Designing a minibinder for a YbjN domain-containing protein from Actinomycetes

Target sequence: MSAVEVLRAYLVDNEIEHEEIGETSFSLTLPGEKKLQTPVRLDVGSHALGVHAFVCRNPDENHARVYRWLLERNLRMYAVSFAVDRTGDIYLEARLPLSAVEPDELDRILGSVLANADESFNAILELGFASSIRKEWEWRISRGESTRNLEAFRGWLEA

Starting binder sequence: MKDIKDMEAQELLKFLKDNPEEYEEFKKKLKEDLKNGRKLSISFRHPFFMFMSDKELKKIFDI

All structures and effects on binding described here are computed rather than measured, so they may be mistaken.

What does S53->P do to the starting binder, our first baseline? S53 lies in a loop and has no assignable contacts, because the binder has no reliable placement on the target. The replacement is predicted to be deleterious. The placement stays uncertain, so contacts offer no explanation, though proline may restrict the loop's shape.

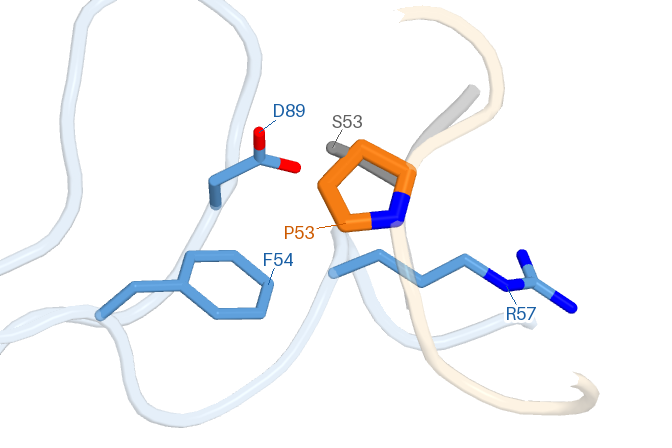
Binder S53->P near target F54, R57 and D89, with the old side chain gray, the new one orange and target residues blue. The close-ups each come from a single predicted structure, whose polar contacts are dashed; some don't hold up in repeat predictions, and the text doesn't count them.

How does F51->W, a larger aromatic side chain in the binder's fourth helix, compare? F51 has no established partner either. The mutant is predicted to be neutral and still lacks a dependable pose, so the baseline stays.

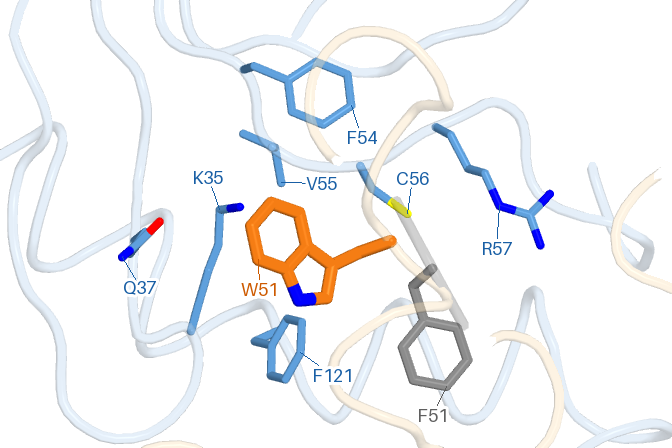
Binder F51->W with target residues including F54, C56, R57 and F121.

What about S53->Q, which gives the binder's loop a longer polar side chain? With the partners of S53 still unknown, this mutant scores below the baseline. Its position on the target is also unresolved. Since proline and glutamine both fare worse, the loop may prefer serine's small size and flexibility.

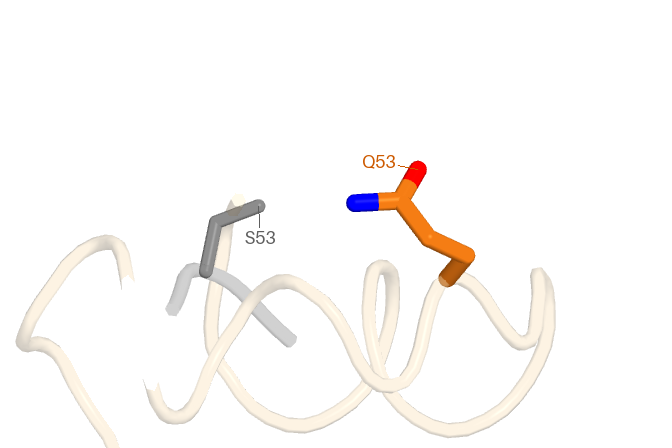
Binder S53->Q, with the old binder laid onto the new pose and no target residue close enough to draw.

What happens with E11->W in the binder's first helix? A charged residue without defined contacts becomes a bulky aromatic one. Predicted affinity is essentially unchanged. No trustworthy pose emerges, and E11 remains.

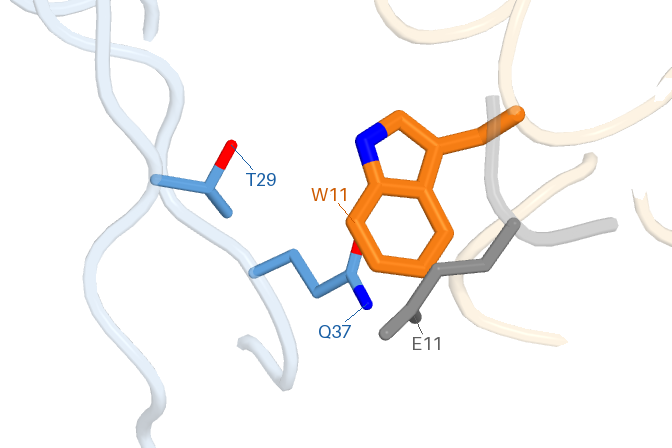
Binder E11->W near target T29 and Q37, with the old binder laid onto the new pose.

How does the binder respond to A9->V in its first helix together with H46->N in a loop? Neither original residue has a known partner. The pair is predicted to be neutral and is not kept. Docking remains uncertain, and the separate effects cannot be read.

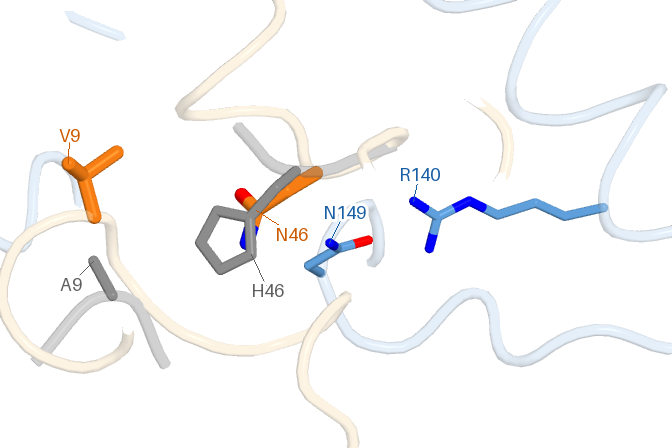
Binder A9->V and H46->N with target R140 and N149, the old binder laid onto the new pose.

What follows from Q10->E, which adds a negative charge to the binder's first helix? Q10 has no settled contacts. The replacement is predicted to be beneficial, and this mutant becomes the baseline. The binder now has a credible pose, yet E10 only grazes target G32 and L36. Such faint contact does not explain the gain, which may be indirect.

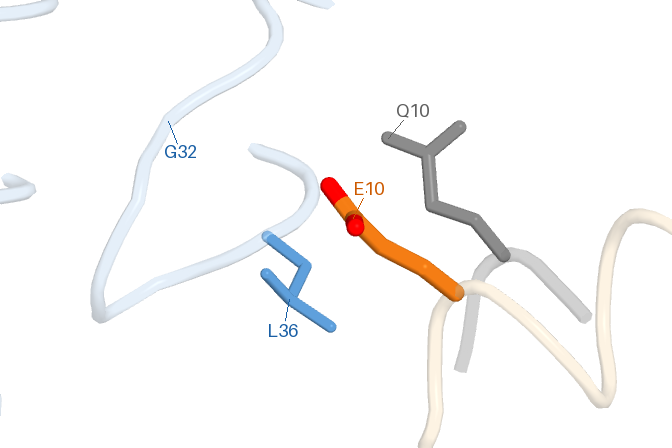
Binder Q10->E beside target G32 and L36.

Where do L13->Y and F48->W, taken together, leave the design? These binder residues, in the first and fourth helices, both rest against Q37 on a target strand. The result is a predicted loss, and the pose becomes unreliable. The larger side chains may crowd this shared spot, but neither can be blamed alone.

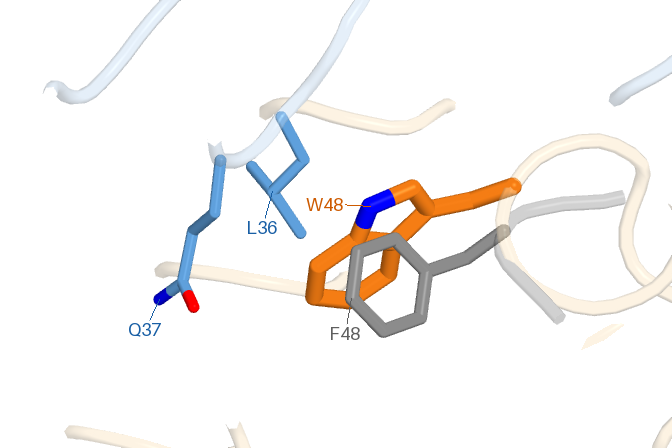
Binder F48->W, one of the two replacements, beside target L36 and Q37.

What is the effect of E56->Q in the binder's fifth helix? E56 lies against target F54, and glutamine keeps its shape while removing its charge. The change is expected to hurt. The mutant has no clear placement. Charge may matter here, although the contact with F54 does not show why.

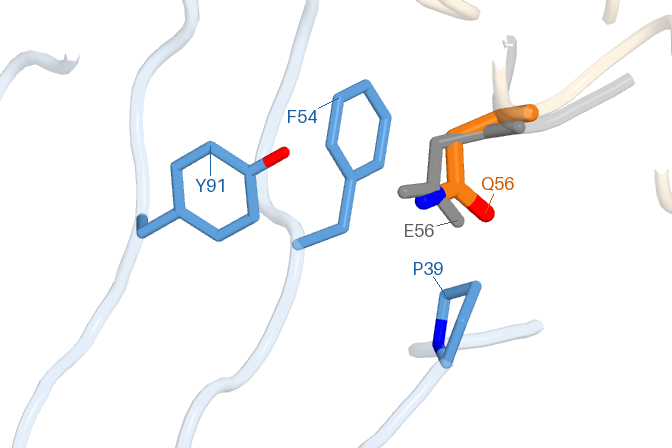
Binder E56->Q near target P39, F54 and Y91.

How does L13->V fare, at the binder position that touches target Q37? Predicted affinity decreases, and the pose is no longer well defined. Valine has less reach than leucine and is less suited to a helix, either of which could contribute.

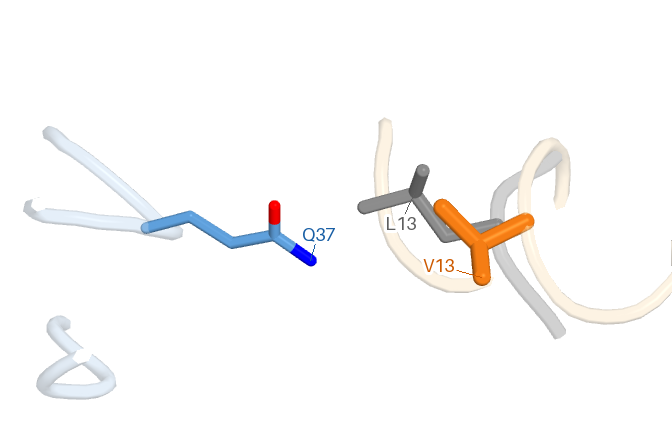
Binder L13->V beside target Q37.

What do E8->T and R45->E do as a pair in the binder's loops? E8 packs against target R148 and forms a salt bridge with it. R45 forms salt bridges with target E136 and E145 and a backbone-mediated hydrogen bond with R140, whose positive charge lies close to its own. The mutant scores below the baseline and has no firm pose. Removing one charge pairing and making others repulsive is a plausible cause, though the two effects are not separated.

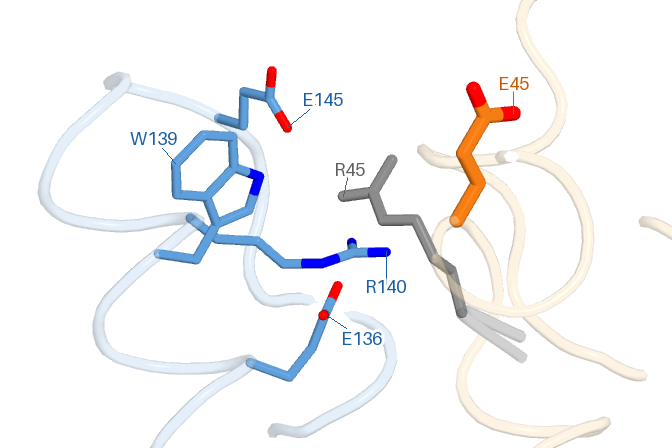
Binder R45->E, one of the two replacements, among target E136, W139, R140 and E145.

What comes of M50->F in the binder's fourth helix? M50 touches target S132 and makes a backbone-mediated hydrogen bond with target R57. A large predicted loss follows, with no dependable placement. A rigid ring may fit poorly where flexible methionine can adjust to the surface.

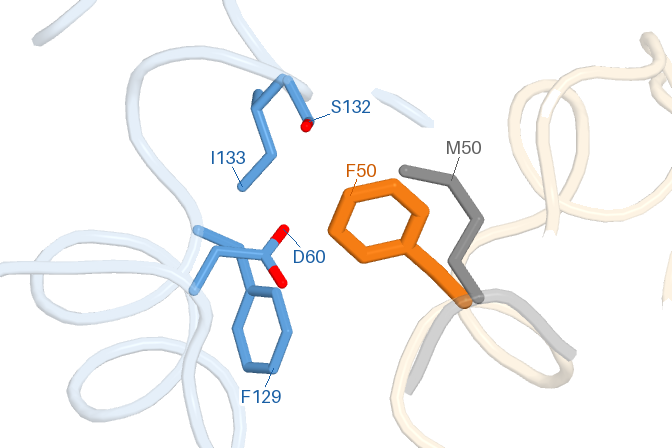
Binder M50->F near target D60, F129, S132 and I133.

How does the binder take F48->I, which exchanges the ring lying on target Q37 for a branched hydrophobic side chain? The replacement is predicted to be deleterious, and the pose becomes doubtful. Hydrophobicity alone seems insufficient, so phenylalanine's flat shape may matter.

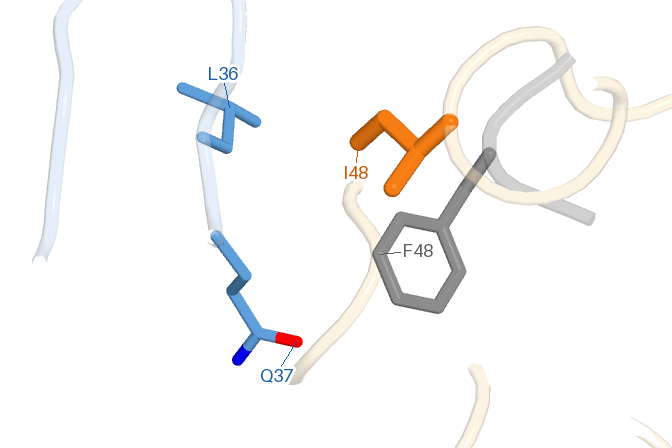
Binder F48->I beside target L36 and Q37.

What about M50->Y combined with S53->P? Binder M50 meets target R57 and S132, while binder S53 now rests on target F54. This mutant scores below the baseline and cannot be placed reliably. That agrees with the earlier results for a ring at 50 and proline at 53, without revealing each one's share.

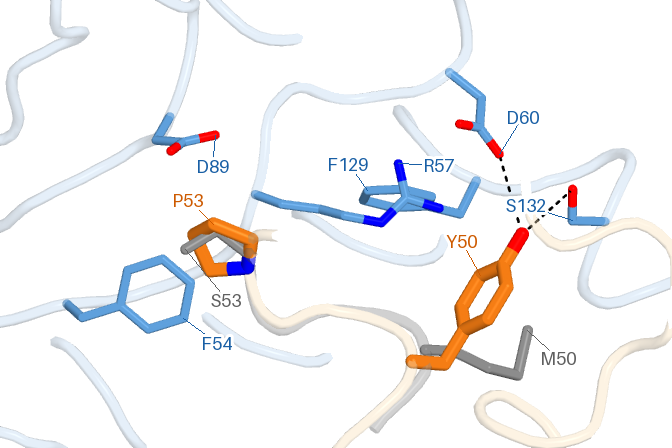
Binder M50->Y and S53->P with target residues including F54, R57, F129 and S132.

How do E8->D and A9->L act together? Binder E8 pairs with target R148, and binder A9 sits against L36 in a target loop. Predicted affinity decreases sharply, leaving the pose uncertain. Aspartate may be too short for the salt bridge, leucine may be too bulky for the loop, or both.

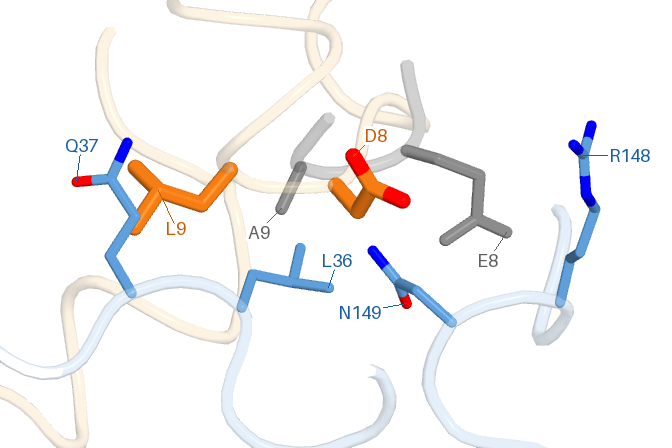
Binder E8->D and A9->L near target L36, Q37, R148 and N149, with the mutant laid onto the earlier pose.

What does F48->T do, putting a small polar residue where the binder's ring meets target Q37? It is expected to hurt greatly, and no reliable pose survives. Threonine fares worse than isoleucine, suggesting that this position needs hydrophobic bulk as well as the right shape.

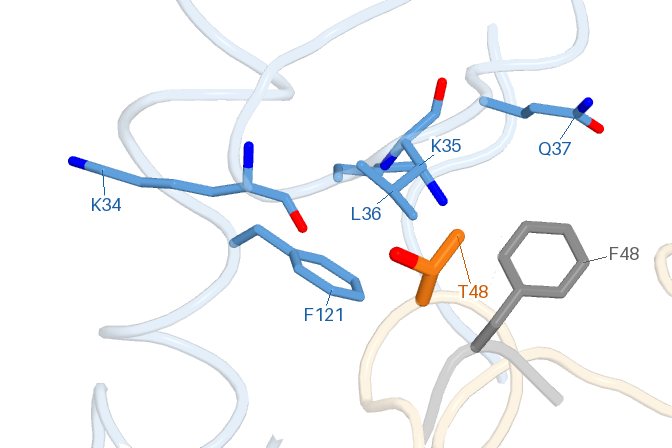
Binder F48->T near target K34, K35, L36, Q37 and F121, with the mutant laid onto the earlier pose.

What happens with F51->V in the binder's fourth helix? F51 lies against target F121, L125, F129 and I133, and its backbone hydrogen-bonds to that of target R57. This is a large predicted gain, and the mutant becomes the baseline. V51 keeps the backbone bond and the packing on F121, L125 and F129, trading I133 for C56.

Elsewhere, binder I4 gains a backbone-mediated hydrogen bond with target N149, binder D6 hydrogen-bonds to target S146, and binder A9 reaches target K34, while binder S53 leaves target F54. The compact valine probably lets the binder seat better on this hydrophobic patch. Tryptophan gave no benefit here, although it was tried before there was a clear pose.

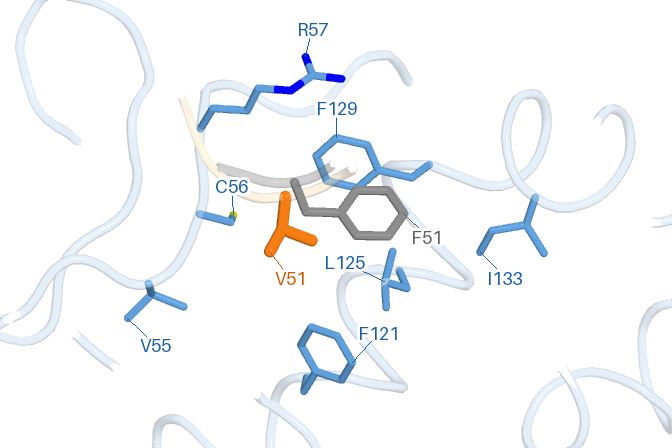
Binder V51 replacing F51 among target residues including C56, R57, F121, L125, F129 and I133.

What results from E10->Q with E11->R in the binder's first helix? E10 now touches target E33 despite their like charges, and E11 forms a salt bridge with target R148. The mutant scores far below the baseline. It adopts a different pose, in which Q10 has no consistent partner and R11 hydrogen-bonds to target S27. Arginine would be expected to repel R148, but the mutant also undoes the earlier beneficial Q10->E, so either replacement could be responsible.

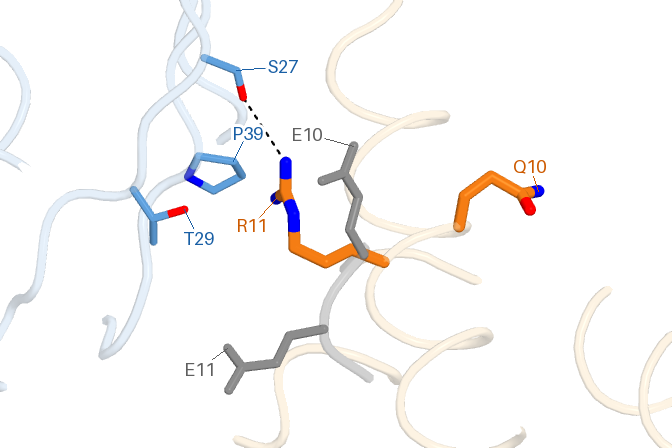
Binder E10->Q and E11->R with target S27, T29 and P39, the old binder laid onto the new pose.

How does A9->M with H46->I compare? Binder A9 nestles against target K34 and L36, and binder H46 touches target N149. The pair is predicted to be strongly deleterious, and the placement becomes unclear. As with leucine, a long side chain at 9 may crowd the target loop, though losing the polar histidine could also matter.

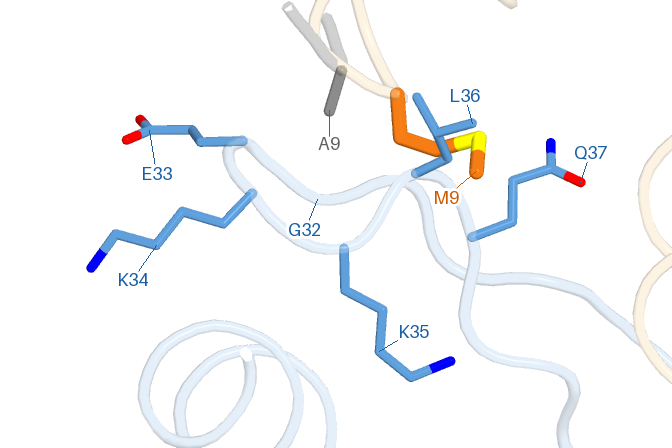
Binder A9->M, one of the two replacements, beside the target stretch G32 to Q37, with the mutant laid onto the earlier pose.

What do I4->V and A9->S do together? I4, in the binder's opening loop, has a backbone-mediated hydrogen bond with target N149, and A9 lies on target K34 and L36. Predicted affinity increases, and both replacements are carried forward. V4 only brushes N149, while S9 keeps alanine's packing and adds a hydrogen bond to the K34 backbone.

Binder E8 also gains packing on target R148, while the contacts of binder K5, D6 and L13 with target E145, S146 and Q37, respectively, are lost. A small side chain able to bond to the loop's backbone plausibly helps, but neither replacement was tried alone.

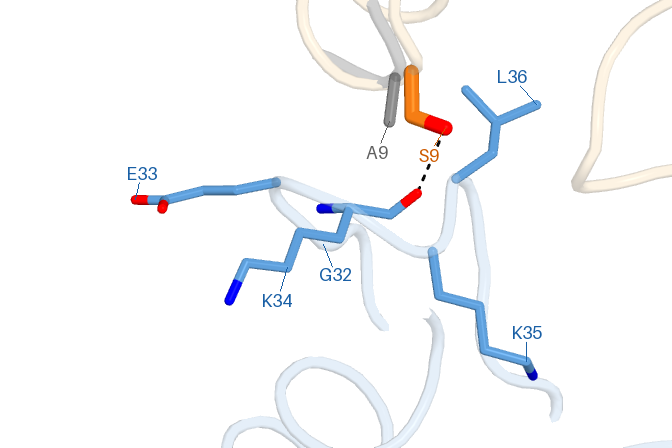
Binder A9->S, one of the two replacements, beside target G32, E33, K34, K35 and L36.

The best design overall carries I4->V, A9->S, Q10->E and F51->V. It scores far above the starting binder and has a well-defined predicted interface.

Its sequence is: MKDVKDMESEELLKFLKDNPEEYEEFKKKLKEDLKNGRKLSISFRHPFFMVMSDKELKKIFDI

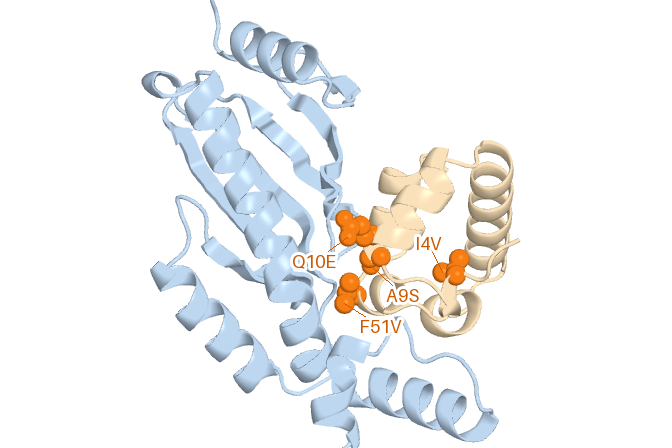
The whole final complex, with the target pale blue, the binder pale orange and side chains that differ from the start as orange spheres.

For this target, the predictions favor compact hydrophobic packing on the patch around F121, L125 and F129. Binder V51 provides it, alongside P47 and a flexible M50, and also pairs its backbone with target R57. Along the target's K34 to Q37 stretch, they favor phenylalanine at binder position 48, leucine at 13 and a small residue at 9, such as serine. Binder M52, E56 and I60 extend the contact over the target strands around P39 and F54, though only E56 was varied.

The favored charges are binder R45 facing target E136 and E145, and binder E11 facing target R148, with E8 nearby; this evidence comes from paired replacements. Binder E10 and the charge on E56 are also favored, for reasons the contacts do not explain. The predictions discourage aromatic rings at binder position 50, smaller side chains at 48, valine at 13, and proline or glutamine at 53. More tentatively, they discourage long side chains at 9 and reversed charges at 11 and 45.